Designing a minibinder against ribosomal protein bS6

The target was bS6, a protein of the small ribosomal subunit, from a candidate division TA06 bacterium. Its site is a sheet surface where hydrophobic side chains lie among charged ones, bordered by a loop and helical segments.

Target sequence: MREYEMIVIFRPALEEAGLEEEIEKVSGLIKNDGTVTEINRWGTKPLSYEIAKERNGIYVLFRFQSEPSVLPELRRELQLDEQVLRQRIVLSGASEQASAEEVPDTGDKGGDEKS

Starting binder, 66 residues: GKIWILEVELGENRYVIRARSEEELDRRAEELVSKLPREERRAFMAAWVSAGGYPNARKYYVEEQQ

The two are predicted to dock like this:
């Protein structure tokens, strides 16, 4: 069992009931071999660029625990879902950090900044 | 060839990731993000999942100088 976080961007035209149906669908896919521990509805946000002619999307965060084998199936089902514009899944536990990771150019941040 | 670049601004921090392909860029970004504290990880993912333009995340390429 590993812990993951996934952000899914849904089409902005989804009404509340439709969004809840999509959330239940995604949760169901995870629950086949895992457990959903948090669902966080971030609301409609502008996209960094146009996706499928949409300039906004509804962002939802899922936190879940599952075997890694759930991920390919989850990704495939989300790719087939016409209401999903994008998704990203990352491992959320730090215990398996690879020492070979490359983060060479973080740049000079100067500390606190907003833009 | 091309050098692919992902720039992500997370509140107080700015991240830059480079790779020779978009696939490798995304893979490196996934590994970086998995190491971030929870709030930064979530902010990075939010910006990155739609990255391709402005305001807080950009994915692009430039010609290789070397």
């Amino acid at each position: 069992m590993r812990e993951y976080e996934m952000i899914v961007i849904f089409r902005p035209a989804l009404e509340e009931a439709g969004l809840e149906e999509e959330i239940e669908k995604v949760s169901g896919l995870i629950k086949n071999d895992g457990t959903v521990t948090e669902i966080n509805r971030w609301g409609t946000k502008p996209l960094s660029y146009e996706i499928a002619k949409e300039r906004n999307g509804i962002y939802v965060l899922f936190r879940f625990q599952s075997e890694p084998s759930v991920l390919p199936e989850l990704r495939r089902e989300l790719q087939l879902d016409e209401q999903v514009l994008r998704q990203r899944i990352v491992l959320s536990g730090a215990s398996e950090q690879a020492s070979a990771e490359e983060v060479p150019d973080t740049g000079d941040k100067g500390g606190d900044e907003k833009s | 060839g091309k050098i692919w670049i992902l720039e992500v601004e997370l509140g107080e921090n700015r991240y830059v990731i480079r790779a020779r392909s978009e696939e490798e860029l995304d893979r490196r970004a996934e590994e970086l993000v998995s190491k971030l504290p929870r709030e930064e990880r979530r902010a990075f993912m939010a910006a990155w999942v739609s990255a391709g333009g402005y305001p807080n995340a950009r994915k692009y390429y430039v010609e290789e100088q070397q």

Nothing was tested at the bench: all structures and binding outcomes were computed. Each round altered the incumbent, the best design so far, and substituted positions always belong to the binder.

Round 1 changed E to R at position 31, in helix 1. All told, the variant was predicted to bind about as well as the starting design, which stayed the incumbent. E31 had no steady target contact, and the variant could not be placed reliably, so this charge reversal taught little.

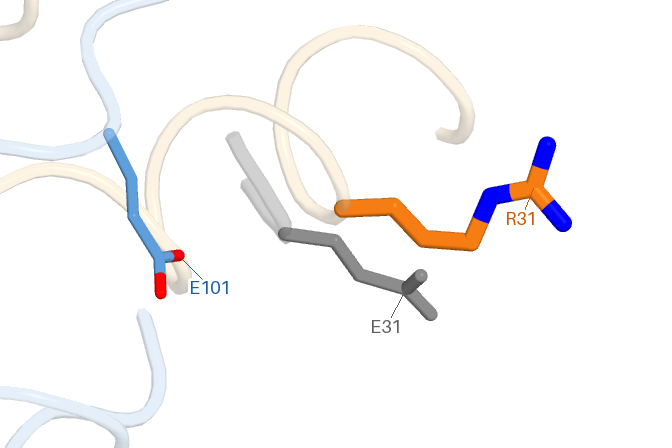
E to R at position 31 near target E101, with the old side chain gray, the new one orange and target residues blue. Only one of the repeated predictions is pictured each time, with dashes for its possible hydrogen bonds; a bond that most other predictions lack is treated as absent in the text.

Round 2 changed V to A at position 33 (helix 1), A to Q at 46 and V to L at 49 (helix 2), and K to F at 59 (strand 3). This binder far outperformed the incumbent in the prediction and replaced it. A33 still met target V90, while Q46 kept target W42 and added K45. In a shifted pose, L49 lay against target I7, R86 and R88, its backbone hydrogen-bonding to target S48 and Y59. K59 had sat near the like-charged target R88, whereas F59 packed against target Y49. Binder D26 also gained a salt bridge to target R86. Less repulsion and better packing plausibly helped, though no substitution was isolated.

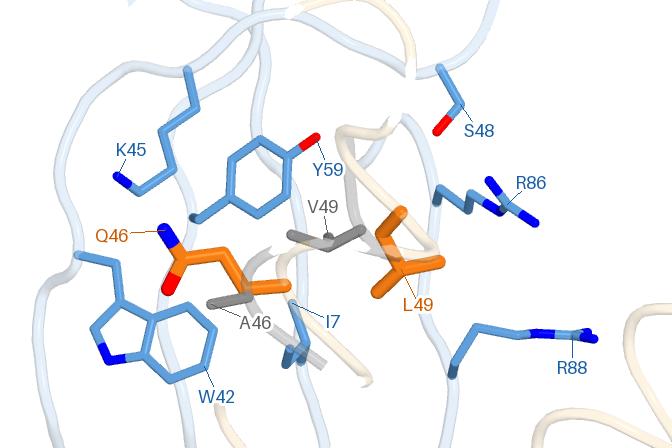
V to L at 49 and A to Q at 46, with the old binder laid onto the new pose, near target I7, W42, K45 and R86.

Round 3 changed R to Y at position 28 and E to Q at 30 (helix 1), and R to Y at 41 (helix 2). With these, predicted binding weakened sharply. No dependable pose emerged, but E30 had formed a salt bridge with target R88, and R41 with target E5. Neutral replacements cannot supply that charge pairing.

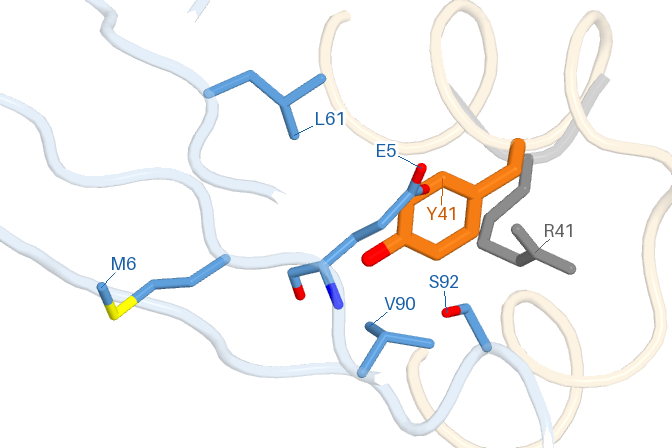
R to Y at 41, laid onto the earlier pose, near target E5, V90 and S92.

Round 4 changed R to Q at position 28, E to K at 30, R to K at 41 and L to F at 49. Against the target, the variant was predicted to perform far worse than the incumbent. Its placement was uncertain. K30 would bring positive charge toward target R88, and a rigid ring might not fit where L49 met target I7.

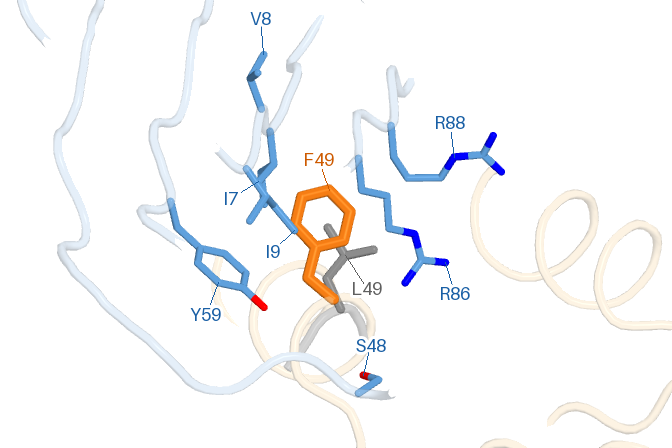
L to F at 49, laid onto the earlier pose, near target I7, R86 and R88.

Round 5 changed A to I at position 33, M to L at 45 (helix 2), and S to A at 50 and G to E at 52 (the following loop). With these made, binding was expected to be far poorer. Although no pose was convincing, branched side chains might crowd target V90, which A33 and M45 had both touched. Alanine also lacks the hydroxyl with which S50 bonded to the backbone of target P46.

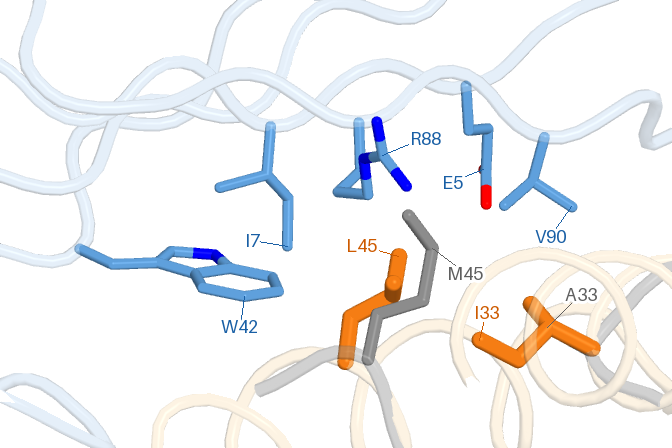
M to L at 45 and A to I at 33, laid onto the earlier pose, near target I7 and V90.

Round 6 changed K to H at position 35 (helix 1), G to F at 52 and Y to E at 54 (loop), and F to V at 59. The variant came out likely far looser than the incumbent, with no trustworthy pose. Of these positions, only F59 had a steady contact, with target Y49, which the smaller valine might not reach.

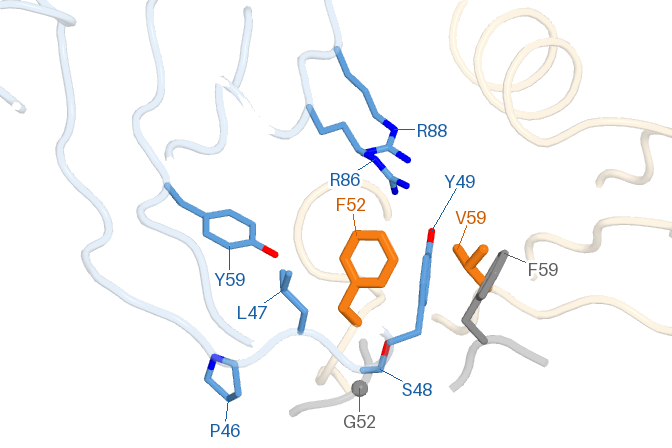
G to F at 52 and F to V at 59, near target S48, Y49 and Y59.

Round 7 changed E to Y at position 22 (helix 1), R to F at 38 (helix 2) and Q to K at 46. Overall, the variant was predicted to bind far more weakly. E22 had only grazed target Y49. Removing R38 might have eased repulsion with target R63, but K46 would put a positive charge beside target K45. The pose was too uncertain to check either idea.

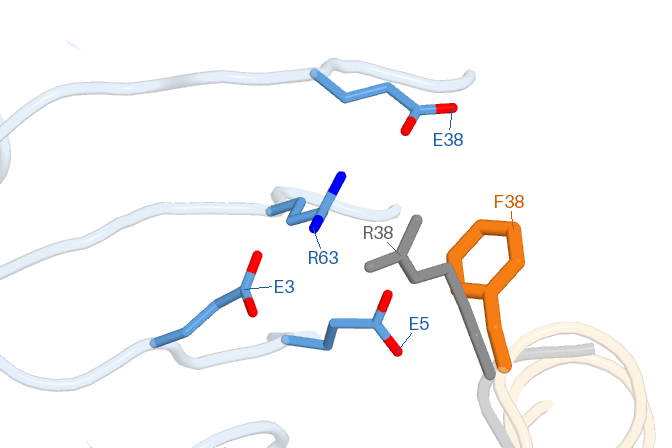
R to F at 38, laid onto the earlier pose, near target E38 and R63.

Round 8 changed R to K at position 14 (strand 2), S to L at 34 (helix 1) and Q to W at 46. This binder fell far short of the incumbent in the prediction and found no reliable pose. S34 had rested on target L91, and Q46 on target W42 and K45, so both replacements may have been too bulky.

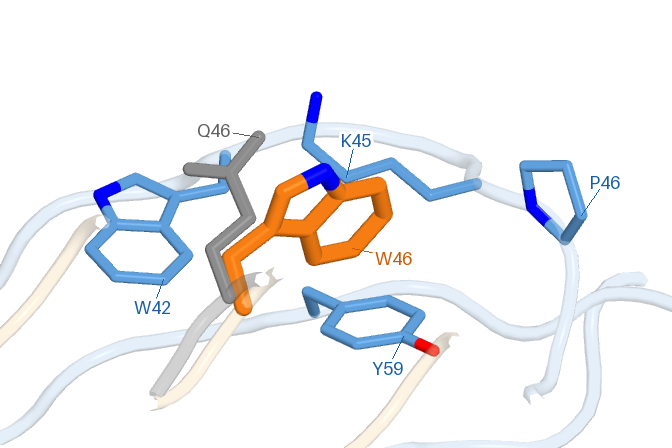
Q to W at 46, laid onto the earlier pose, near target W42 and K45.

Round 9 changed I to R at position 17 (strand 2), R to V at 28, R to S at 41 and Q to V at 46. Modelled binding dropped steeply, and the pose was unresolved. I17 and R28 had no steady target contacts. Serine cannot reproduce R41's salt bridge to target E5, and valine lacks glutamine's reach toward target K45.

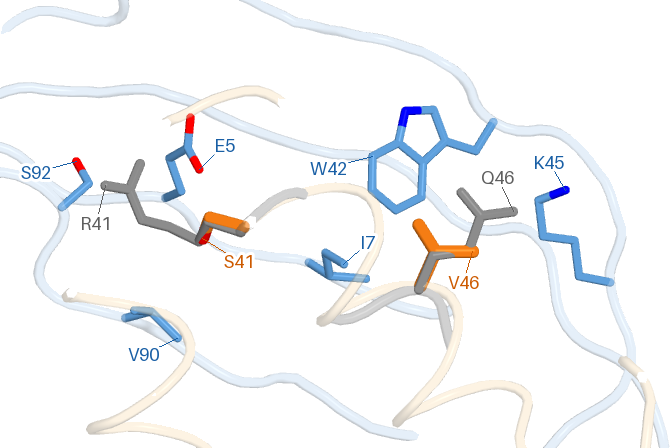
R to S at 41 and Q to V at 46, laid onto the earlier pose, near target E5, W42 and K45.

Round 10 changed R to Y at position 42 (helix 2), M to I at 45 and S to M at 50. The variant was computed to perform far worse than the incumbent. Y42 replaced salt bridges to target E5 and E38 with hydrogen bonds to target E5 and R63, and I45 added contact with target R88. M50 packed along the target loop but lost serine's hydrogen bonds. As the pose shifted, binder D26 and E30 lost salt bridges to target R86 and R88, respectively. The new packing apparently could not make up for those polar losses.

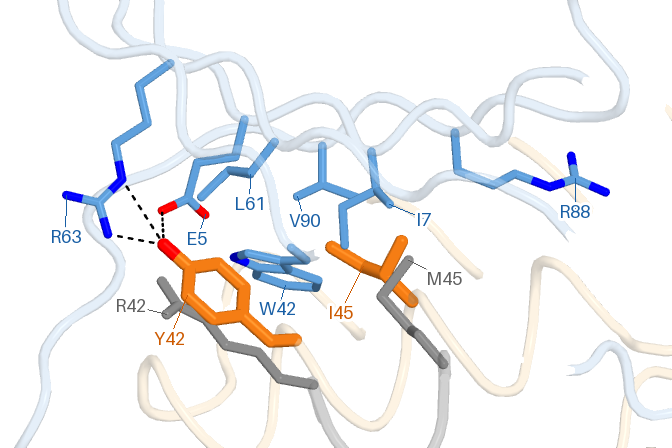
R to Y at 42 and M to I at 45, near target E5, I7, R63 and R88.

Round 11 changed I to F at position 17, R to K at 28, R to E at 41 and A to K at 51 (loop). Binding was expected to be much poorer. No firm pose appeared, but E41 would face target E5 with like charge, turning attraction into repulsion. A51 had bonded to target S48 through its backbone, making lysine's effect harder to judge.

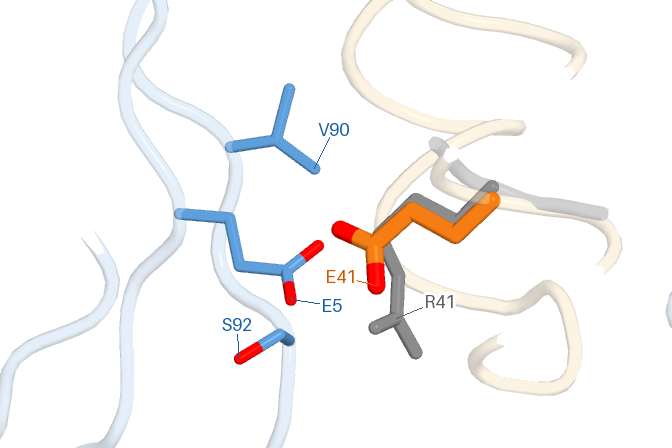
R to E at 41, laid onto the earlier pose, near target E5 and S92.

Round 12 changed E to R at position 22. The variant came out likely tighter than the incumbent and took its place. Where E22 had brushed target Y49, R22 packed against it in a shifted pose. Arginine's long chain and flat, cationic tip suit an aromatic ring, a plausible reason for this single substitution's gain.

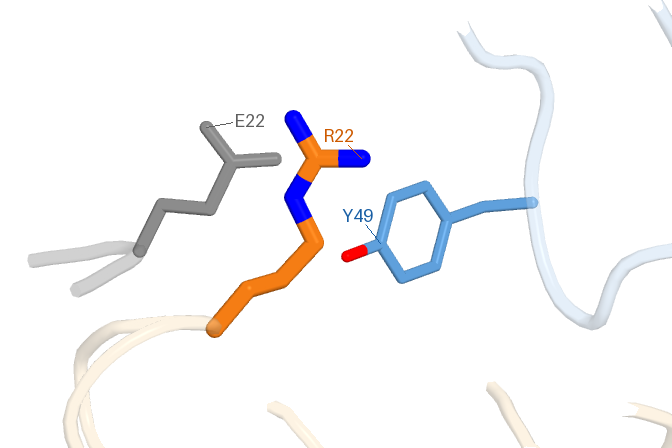
E to R at 22, near target Y49.

Round 13 changed K to R at position 35, P to L at 37 (the loop between the helices) and R to H at 42. All told, the variant was predicted to bind more strongly, and it became the incumbent. R35 and L37 only skimmed target S95. H42 kept the packing against target E5, W42 and L61, and hydrogen-bonded to that glutamate without arginine's charge clash with target R63. The pose shifted, and binder R38 took over the salt bridge to target E38, though binder R41 now approached target R63. Credit could not be divided among the substitutions.

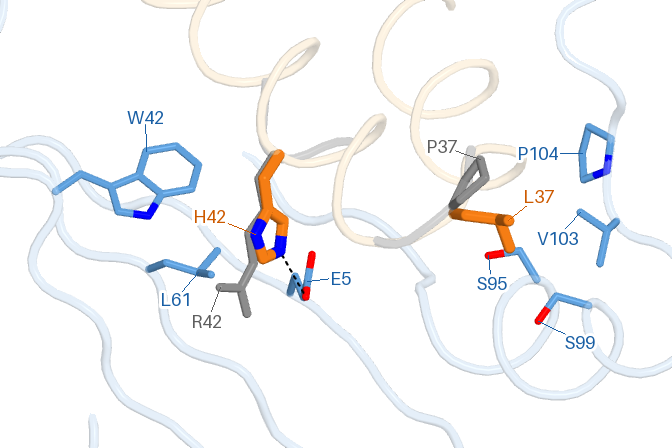
R to H at 42 and P to L at 37, with the old binder laid onto the new pose, near target E5, W42, L61 and S95.

Round 14 changed E to R at position 23 (helix 1), E to Y at 30, R to I at 38 and R to K at 41. This binder was predicted to underperform the incumbent badly and had no credible pose. E23 and E30 had paired with target R88, R38 with target E38, and R41 with target E5 and E96. Only K41 kept its charge, so lost complementarity was a likely cause.

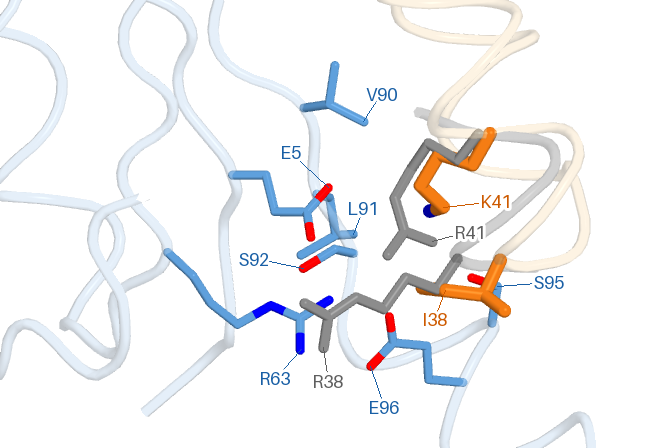
R to K at 41 and R to I at 38, laid onto the earlier pose, near target E5, R63 and E96.

Round 15 changed E to Q at position 23, S to A at 34, A to T at 47 (helix 2) and S to L at 50. Predicted binding weakened greatly, with placement again uncertain. A47 had hardly met the target. Q23 gave up the charge that paired with target R88, and L50 the hydroxyl that bonded to target P46, and either loss may have mattered.

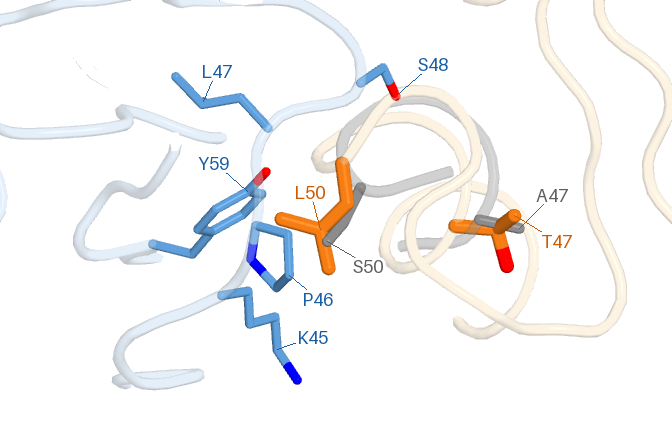
S to L at 50 and A to T at 47, laid onto the earlier pose, near target P46, S48 and Y59.

Round 16 changed N to R at position 13 (strand 2), L to V at 32 (helix 1), H to R at 42 and L to F at 49. The variant was modelled as performing far worse than the incumbent, without a settled pose. R42 had been tolerated in earlier incumbents. F49, replacing the leucine against target I7 and R86, had also featured in round 4, raising suspicion about its bulk.

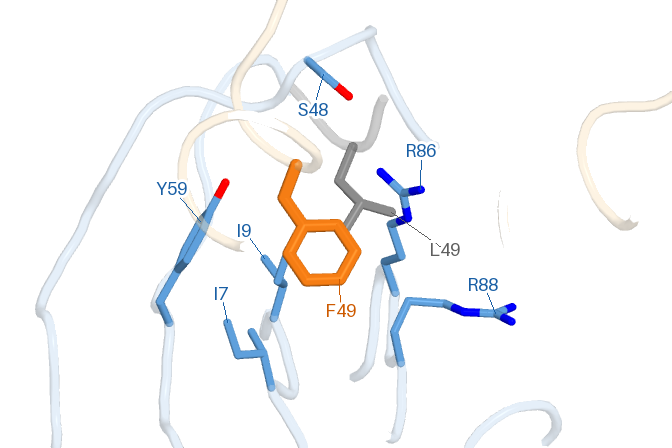
L to F at 49, near target I7, Y59 and R86.

Round 17 changed R to D at position 14, R to V at 22, R to I at 27 (helix 1) and S to T at 50. Binding was expected to be far poorer. V22 still touched target Y49, while D14 and I27 made no steady contacts. T50 packed against target K45 and Y59 but lost serine's hydrogen bonds despite keeping a hydroxyl. Binder E23 and D26 also lost their salt bridges to target R88, which probably contributed.

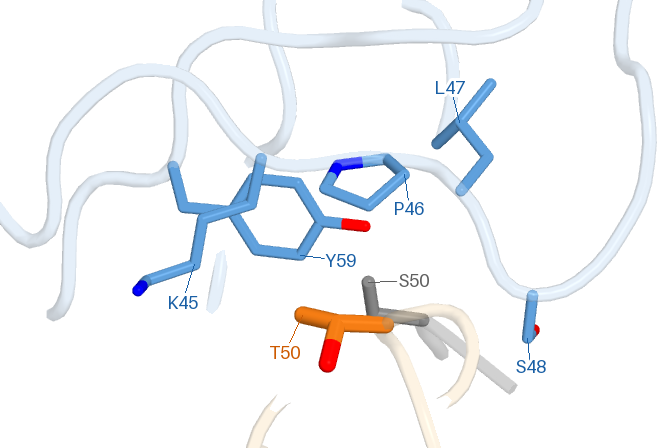
S to T at 50, near target K45, P46, S48 and Y59.

Round 18 changed E to A at position 40, in helix 2. The variant came out likely far looser than the incumbent. Neither side chain steadily contacted the target, yet the pose shifted, separating binder R22, E23 and A33 from target Y49, R88 and V90, respectively. The contacts did not explain why it moved.

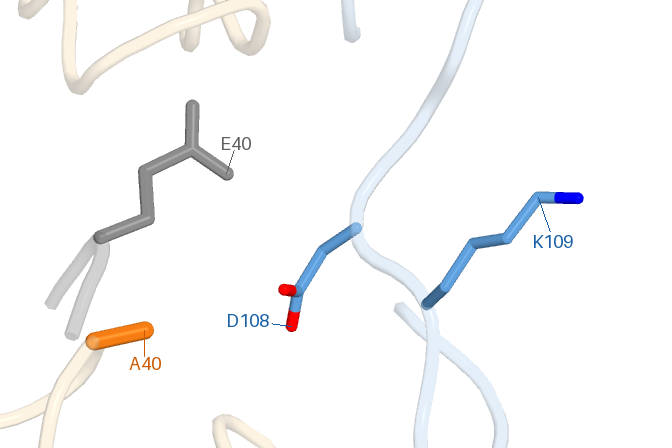
E to A at 40, with target D108 and K109.

The best design carried the substitutions of rounds 2, 12 and 13. It was predicted to bind far better than the start, with a confidently modelled interface.

Final sequence: GKIWILEVELGENRYVIRARSREELDRRAEELASRLLREERHAFMQAWLSAGGYPNARFYYVEEQQ

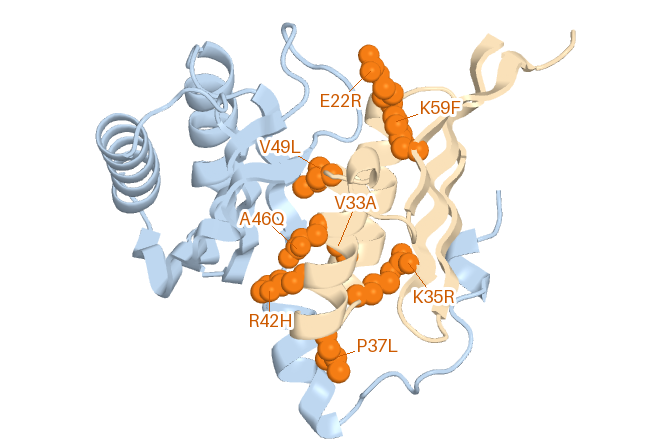
The final complex, with the target pale blue, the binder pale orange and side chains that differ from the start as orange spheres.

For this target, the predictions favor acidic binder residues at 23, 26 and 30 facing target R88 and R86, and arginines at 38 and 41 facing target E38, E5 and E96. Between them, they favor modest hydrophobic side chains, A33, M45 and L49, over target V90 and I7, with H42 and Q46 against target W42. Binder S50 and the neighboring backbone hydrogen-bond to the target loop, while R22 and F59 pack against target Y49.

The predictions argue against removing those charges, adding bulk at 33 or 49, replacing S50, or treating E40 as dispensable because it lacks contacts. Only positions 22, 31 and 40 were changed alone, so the other preferences remain inferences from grouped substitutions and modelled contacts.